User: Which surface of FliS, the flagellar export chaperone from Limnobacter, does this antibody Fv cover?

Target: MNAFDVNVDIARMYGAKAYKSVDLNTAVISATPHGLITMLMDEAIKRMRLAVIHMEERRYAEKGTCIGKAIQIIQDGLMAALNMEEGGEIALRLKGLYEYTTQQLVLSSARNDPALLQVCIDIMGEIRAGWVEIAHVADSAAKSASAGV

Starting design: VH: DVQLQESGPSLVKPSQTLSLTCSVTGDSITSEYWSWIRKFPGNRLEYMGYVQSPRYLYYNPSLKSRISITRDTSKNQYYLDLNSVTTEDTATYYCANYNLKYWGQGTLVTVSA VL: DIVLTQSPATLSVTPGNSVSLSCRASQSINFSLHWYQQKSHESPRLLIKYTFFLQSGIPSRFRGRGRGTRFRLSINSVETEDFGMYFCQQSYEIPRTFGGGTKLEIK

Structure prediction before any mutation:
């Protein structure tokens, strides 16, 4: 059982705003709302992992680009798409974790401290794992939200 | 599956250097940061430090210049050296990954004359 | 250093009853609080990361709550396998620190 409540309503956490916040390539066209959020999480994690490598190899311009993109995905994609009005305690927890993660990303880049970046990857990994485990609930919530607007 | 195993002496005399090895299997030690933790009699846990490379390491200030954590990528091992030990360094020593999810079994080191 | 204070130090419980263990931080650590179980002669076992992420293989009777300075670990319907030591640990800043532990024992 993940940290998300068993009865989590995807439409209440990441309603219609999820589609407006997605900035991925052509694979997005056929994705479900749950799949779109998963793609954003995966892209953020990918950018953070690349940034670790760049930072450790002293490629600071490339590191900055990767961290900047990761922050953009988290702030403008994941956090901005949260339904704070309907998402209840889960939305508050996610918002807090996204805020903390972006703060640590900024600090990691400023200090060139890849250990802080590893913490950011770990946090996003936990969020992604919990998100994936509710896939059947997510599909049901999206279908219900579409039908009951 | 990441596995960690501590090895080294179980008895060290005061003023000597405690030296332990952590062998890592199932992952390359270059892919992550690796920790040492110890548990004193009475169940107090202390985070000792981590290593990724000579440039990216951390030592708990409580251990100051007594501690050194190093690695050997060709053996996929990392090491703890604790200098000038006293009986207060008697503890069970653990290696673990950076996020403390994977732990070794622990090795009890007694510092005694 | 951030001090984590666990209470109670010992908690006696009859199997089947529910318990709540407390961890208090000396300053805000947001959600960066983790829970471990350690049984006699075993290494610590990670139960929950970042306050509420239940780890794979950990029974759903374990649940974490909190934010900032006050955190709780709940165990619904304690089973005999749950007895042992419980530690909280923070990763908000270095050095990472642990609480003093709560011993969960049979009543």
């Amino acid at each position: 059982m993940n940290a998300f409540d068993v009865n989590v309503d995807i439409a209440r956490m990441y309603g219609a705003k999820a589609y407006k916040s997605v900035d991925l390539n052509t694979a997005v066209i056929s994705a479900t709302p749950h799949g779109l959020i998963t793609m954003l999480m995966d892209e953020a994690i990918k950018r953070m992992r690349l940034a670790v490598i760049h930072m450790e190899e002293r490629r600071y311009a490339e590191k900055g680009t990767c961290i900047g993109k990761a922050i953009q995905i988290i702030q403008d994609g994941l956090m901005a798409a949260l339904n704070m009005e309907e998402g209840g305690e889960i939305a508050l927890r996610l918002k807090g974790l996204y805020e903390y993660t972006t703060q640590q990303l900024v600090l990691s880049s400023a200090r060139n401290d890849p250990a802080l970046l590893q913490v950011c990857i770990d946090i996003m990994g936990e969020i992604r794992a919990g998100w994936v485990e509710i896939a059947h609930v997510a599909d049901s919530a999206a279908k219900s939200a579409s039908a009951g607007v | 599956d990441v596995q960690l195993q501590e090895s080294g002496p179980s008895l060290v005399k005061p003023s000597q250097t405690l030296s332990l090895t952590c062998s890592v299997t199932g992952d390359s030690i270059t892919s992550e940061y690796w920790s040492w933790i110890r548990k004193f009699p009475g169940n107090r846990l202390e985070y000792m430090g981590y290593v990724q490379s000579p440039r990216y390491l951390y030592y708990n200030p409580s251990l100051k210049s007594r501690i050194s954590i190093t690695r050997d990528t060709s053996k996929n091992q990392y090491y703890l050296d604790l200098n000038s030990v006293t009986t207060e360094d008697t503890a069970t020593y653990y290696c673990a990954n950076y996020n403390l999810k994977y732990w070794g079994q622990g090795t009890l080191v007694t510092v005694s004359a | 250093d951030i001090v984590l204070t666990q209470s109670p130090a010992t908690l006696s419980v009859t199997p089947g009853n529910s318990v709540s263990l407390s961890c208090r931080a000396s300053q805000s650590i947001n959600f960066s609080l983790h829970w471990y179980q350690q049984k006699s002669h075993e290494s610590p076992r990670l139960l929950i990361k970042y306050t509420f992420f239940l780890q794979s293989g950990i029974p759903s009777r374990f649940r974490g709550r909190g934010r900032g300075t006050r955190f709780r670990l709940s165990i619904n319907s304690v089973e005999t396998e749950d007895f042992g030591m419980y530690f909280c640990q923070q990763s908000y800043e270095i050095p990472r620190t642990f609480g003093g532990g709560t011993k969960l024992e049979i009543k």

Model: It covers a mostly helical surface. VH sits over FliS Met55, Glu56 and the stretch from Pro114 to Asp122. VL covers FliS Leu97, Tyr100, Ile123 and Ile127, along with the acidic Asp122 and Glu126. Structures and binding effects here are computed, not measured, and may be mistaken.

Numbering runs sequentially along each chain, with no antibody scheme. Binder residues carry VH or VL, and all others belong to FliS. Each candidate is compared with the template, the best design so far.

User: What does swapping VH Tyr50 to Ser do?

Model: This CDR-H2 tyrosine rests against Ala115. The swap is predicted to be strongly deleterious, and no reliable binding arrangement emerges. Serine is probably too short to cover the alanine or support neighboring side chains.

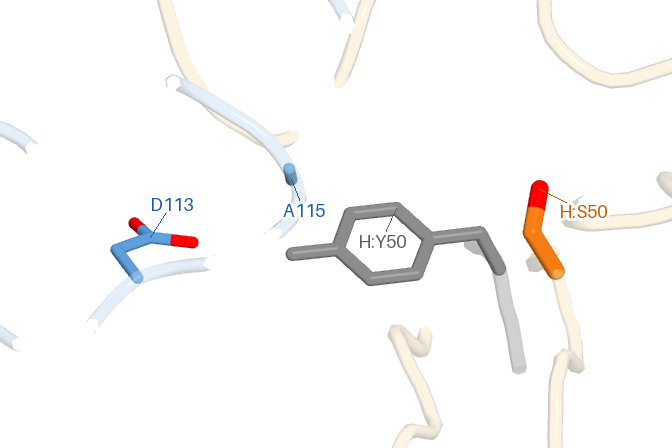
VH Tyr50 to Ser, with the old side chain in gray, the new one in orange, and FliS Asp113 and Ala115 in blue. The close-ups each come from a single predicted structure, whose polar contacts are dashed; the text goes by what most predictions agree on, which may be fewer bonds.

User: And VH Tyr56 to Gln?

Model: Also in CDR-H2, this tyrosine hydrogen-bonds to the Met55 backbone and lies against Glu56 and Pro114. The candidate ranks lower. Glutamine only grazes Glu56 and Pro114, and VH Tyr33 loses its contacts with Glu56, Pro114 and Gln118. A flexible amide seems a poor substitute for the broad ring.

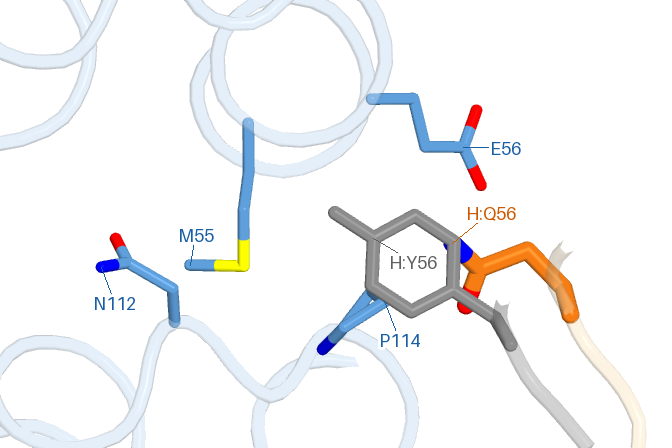
VH Tyr56 to Gln, beside FliS Met55, Glu56 and Pro114.

User: What about VH Tyr98 to Gly?

Model: From CDR-H3, the ring covers Gln118 and Val119. Glycine is predicted to destabilize the complex greatly, leaving the antibody's placement uncertain. Removing the side chain probably opens a gap and loosens the loop.

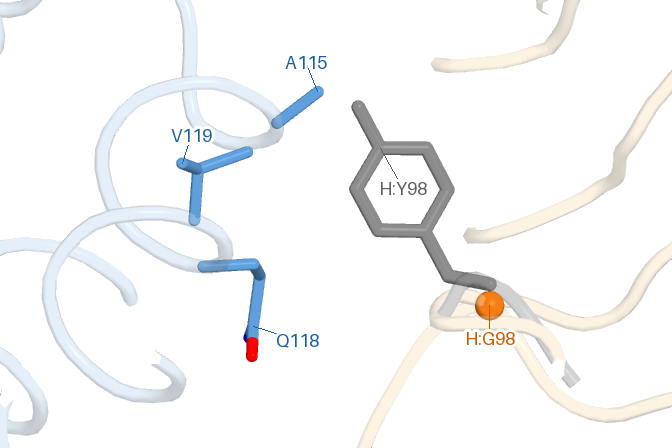
VH Tyr98 to Gly, with FliS Ala115, Gln118 and Val119.

User: How does VL Ser32 to Asp fare?

Model: This CDR-L1 serine just brushes Tyr100. By the model, the candidate is far less likely to bind, and it has no dependable docked structure. The slight original contact does not explain so large an effect, though partly burying a charge might.

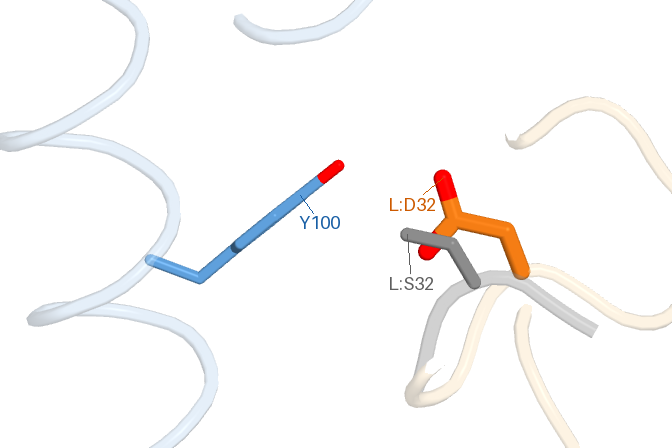
VL Ser32 to Asp, next to FliS Tyr100.

User: What happens with VL Phe53 to Ala?

Model: This CDR-L2 ring nestles among Ala3, Leu97, Glu126 and Ile127. The alanine candidate ranks far lower and cannot be placed with confidence. A methyl group presumably leaves much of this largely hydrophobic patch uncovered.

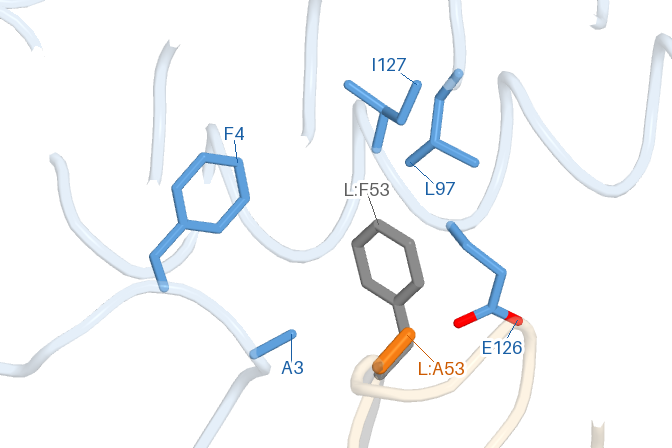
VL Phe53 to Ala, overlaid on the template's pose, with FliS Ala3, Leu97, Glu126 and Ile127.

User: And VL Asn30 to Val?

Model: The asparagine, in CDR-L1, leans on Tyr100. Valine makes a poorer predicted binder. It touches the same residue, so the contacts offer no clear reason.

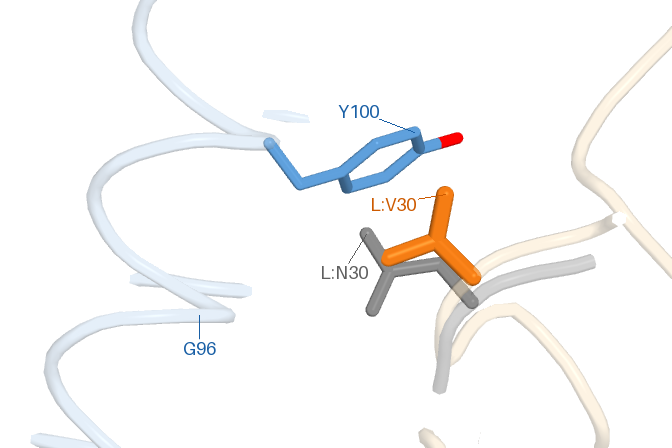
VL Asn30 to Val, near FliS Gly96 and Tyr100.

User: What about VH Tyr56 to Lys?

Model: The tyrosine bonds to the Met55 backbone and contacts Glu56 and Pro114. This swap is predicted to be highly deleterious. Lysine forms a salt bridge with Glu56, but the ring's contacts go, and VH Tyr33 loses Glu56, Pro114 and Ala115. The charge pair apparently cannot repay the lost packing and hydrogen bonds.

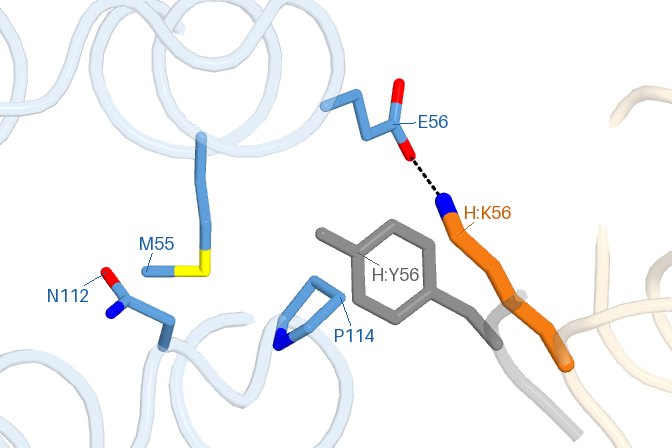
VH Tyr56 to Lys, with FliS Met55, Glu56 and Pro114.

User: How does VH Tyr33 to Leu compare?

Model: This CDR-H1 tyrosine hydrogen-bonds to Glu56 and touches Pro114, Ala115 and Gln118. The swap is predicted to be beneficial, and the candidate becomes the template. Leucine keeps Ala115 and Gln118, while VH Gln52 now meets Pro114 and VH Ser53 bonds to Glu56. However, VH Tyr56 loses its Met55 bond and Glu56 packing. The smaller hydrophobic side chain may let CDR-H2 settle differently against FliS.

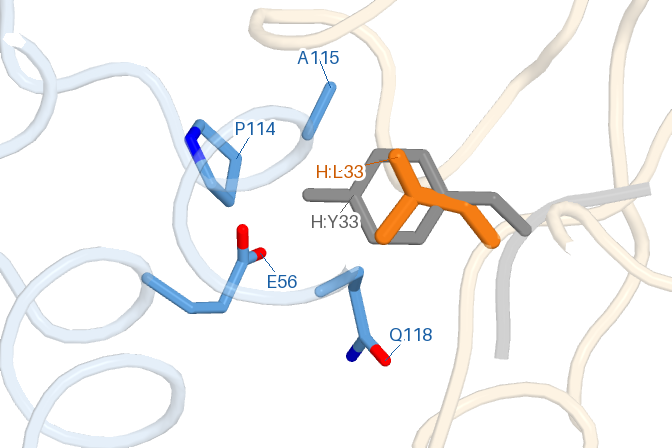
VH Tyr33 to Leu, among FliS Glu56, Pro114, Ala115 and Gln118.

User: What does VL Tyr50 to Ile do?

Model: This CDR-L2 tyrosine hydrogen-bonds to Asp122 and lies along Asp122, Ile123 and Glu126. With isoleucine, the design ranks lower. Packing against Asp122 and Ile123 survives, but the hydrogen bond and Glu126 contact do not, and VH Ser53 loses its bond to Glu56. New contacts from VL Asn30 and VL Ser32 to Tyr100 seem insufficient compensation.

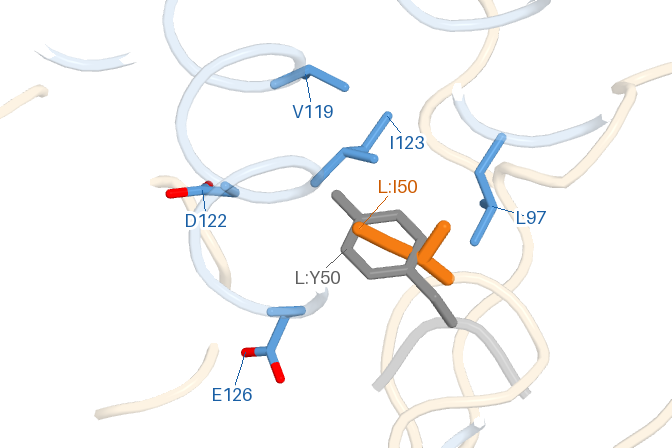
VL Tyr50 to Ile, facing FliS Asp122, Ile123 and Glu126.

User: And VL Tyr50 to Pro?

Model: The template retains the tyrosine, with its Asp122 bond and packing along the helix. Proline is predicted to destabilize the complex severely, and no trustworthy pose results. It lacks the ring's reach and may also distort the loop backbone.

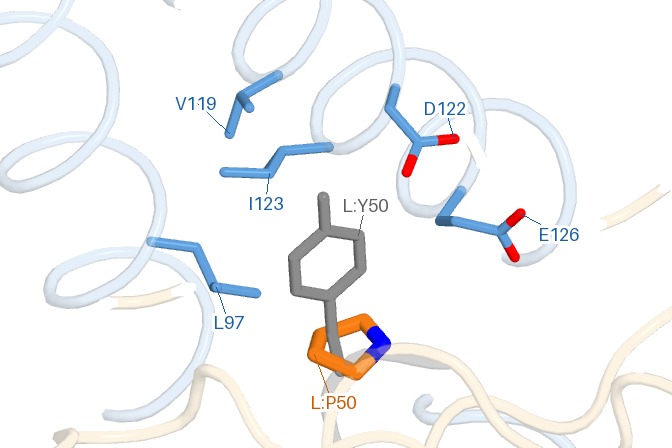
VL Tyr50 to Pro, overlaid on the template's pose, with FliS Asp122, Ile123 and Glu126.

User: What about VH Gln52 to Leu?

Model: This CDR-H2 glutamine rests on Pro114. Leucine gives a better predicted binder, which becomes the template and carries VH Leu33 forward too. The Pro114 contact remains, and VH Tyr56 regains its Met55 backbone bond and Glu56 packing. A nonpolar side chain probably suits the proline ring better than an amide does, and may help position the nearby tyrosine.

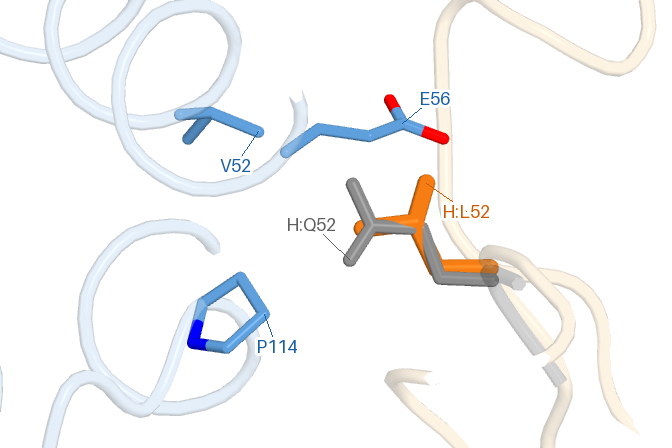
VH Gln52 to Leu, beside FliS Val52, Glu56 and Pro114.

User: How does VH Tyr98 to His fare?

Model: In this template the tyrosine lies against Ala115 and Gln118. The candidate ranks much lower. Histidine keeps only Gln118, and VL Tyr50 loses contact with Glu126. A smaller, more polar ring seems unable to fill the same space.

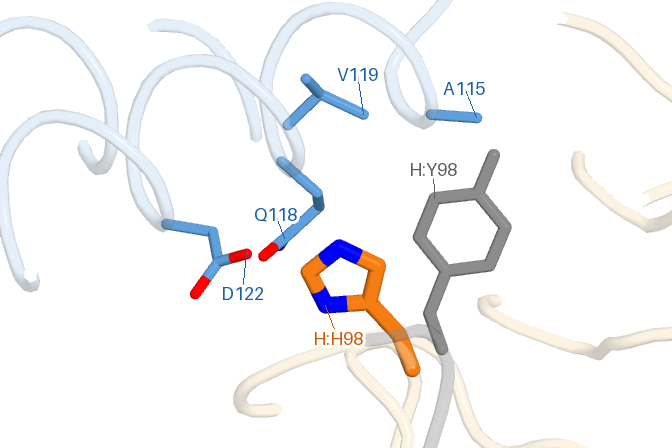
VH Tyr98 to His, with FliS Ala115, Gln118, Val119 and Asp122.

User: What happens with VL Asn30 to Asp?

Model: The asparagine now only skims Gly96 and Tyr100. The swap is predicted to be neutral, so the template stays. Aspartate makes the same faint contacts, although VL Lys49 loses its salt bridge to Glu126. Its similarity in shape to asparagine may explain why it is tolerated better than branched valine.

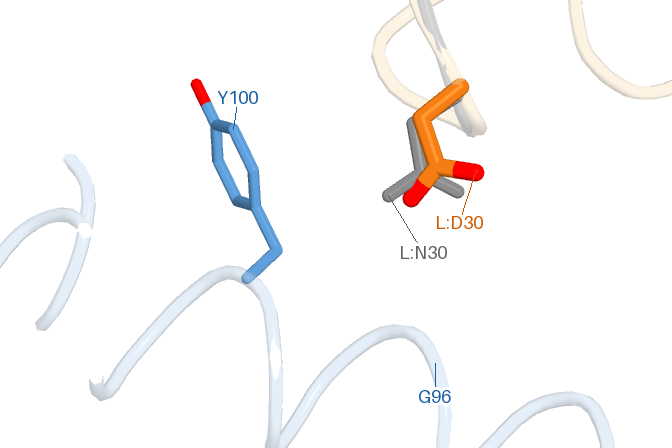
VL Asn30 to Asp, near FliS Gly96 and Tyr100.

User: And VL Tyr50 to Val?

Model: The tyrosine still bonds to Asp122 and reaches Ile123 and Glu126. Valine makes binding much less likely, by the model, with no well-defined pose. Being shorter than isoleucine, it may fail to keep even the partial packing that isoleucine offers.

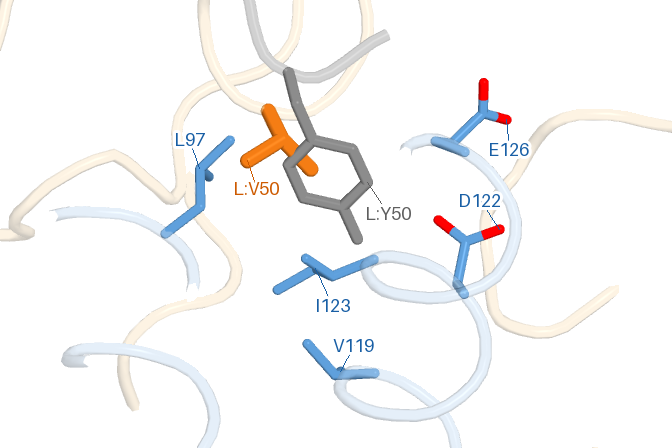
VL Tyr50 to Val, facing FliS Asp122, Ile123 and Glu126.

User: What does VH Tyr98 to Val do?

Model: It replaces the ring covering Ala115 and Gln118, and is predicted to be strongly deleterious. Valine hardly reaches Gln118, VH Leu33 loses that residue, and VH Arg55 loses hydrogen bonds to Tyr60 and the Met55 backbone. VL gains some contacts, apparently to little effect. Together with glycine and histidine, this suggests the position needs tyrosine's size.

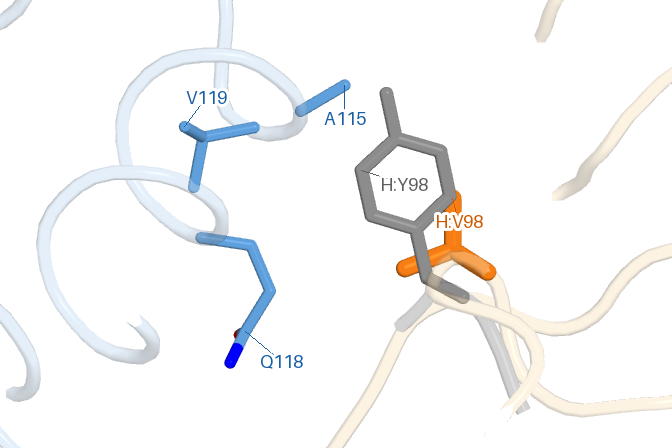
VH Tyr98 to Val, beside FliS Ala115, Gln118 and Val119.

User: How about VH Leu33 to Ala?

Model: The leucine sits against Ala115 and Gln118. Alanine yields a far poorer predicted binder. Only a glancing contact with Gln118 remains, and VH Tyr56 stops packing against Met55. Leucine's advantage over tyrosine therefore looks like a matter of fit, with alanine too small to span the gap.

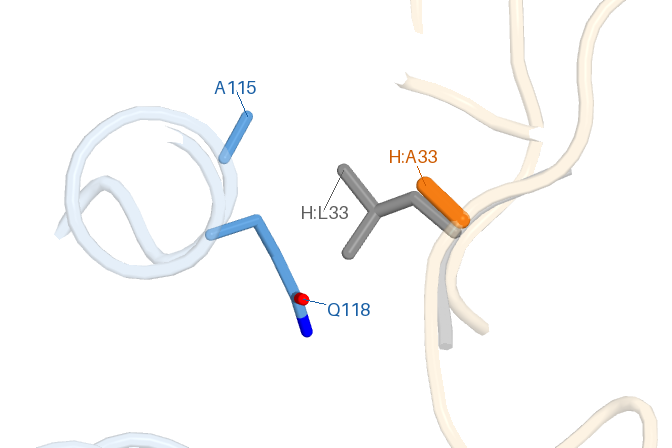
VH Leu33 to Ala, with FliS Ala115 and Gln118.

User: And VH Asn99 to Pro?

Model: This CDR-H3 asparagine contacts Asp122. The candidate ranks far lower. Proline still touches Asp122, and VL Ser32 gains a hydrogen bond to Tyr100, so the contacts do not account for the drop. Proline may strain the loop or remove a useful backbone NH.

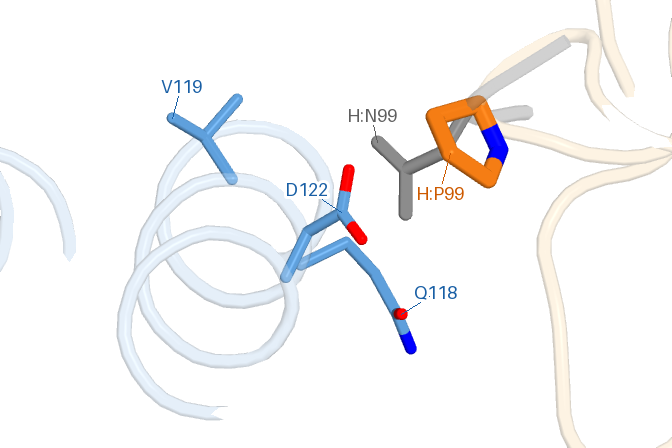
VH Asn99 to Pro, near FliS Gln118, Val119 and Asp122.

User: Which design is best overall?

Model: The one combining VH Tyr33 to Leu and VH Gln52 to Leu. It ranks higher than the starting design, and its interface is predicted with confidence.

Final design: VH: DVQLQESGPSLVKPSQTLSLTCSVTGDSITSELWSWIRKFPGNRLEYMGYVLSPRYLYYNPSLKSRISITRDTSKNQYYLDLNSVTTEDTATYYCANYNLKYWGQGTLVTVSA VL: DIVLTQSPATLSVTPGNSVSLSCRASQSINFSLHWYQQKSHESPRLLIKYTFFLQSGIPSRFRGRGRGTRFRLSINSVETEDFGMYFCQQSYEIPRTFGGGTKLEIK

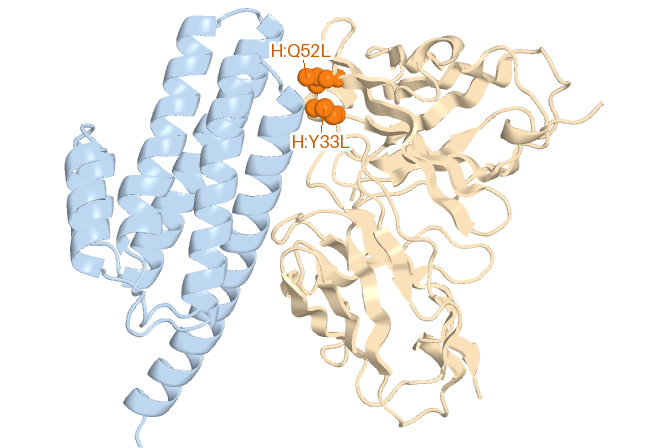
The whole final complex, with FliS in pale blue, the antibody in pale orange, and the side chains changed from the start as orange spheres.

User: What does this target want from a binder?

Model: The predictions favor large aromatic side chains across the site: VH Tyr50 on Ala115, VH Tyr98 on Ala115 and Gln118, and VL Phe53 against Leu97 and Ile127. VH Tyr56 and VL Tyr50 combine packing with hydrogen bonds, to the Met55 backbone and Asp122 respectively. Around Pro114, Ala115 and Gln118, medium-sized hydrophobic side chains are preferred, as in VH Leu33 and VH Leu52. VL Lys49 pairs with Asp122 and Glu126 in the model, though no swap tests it.

The predictions argue against shrinking those aromatics or VH Leu33, even where a salt bridge is gained, as with lysine at VH position 56. They also disfavor aspartate at VL position 32 and proline at VL position 50 or VH position 99. At the edge of the site, VL position 30 accepts asparagine or aspartate more readily than valine.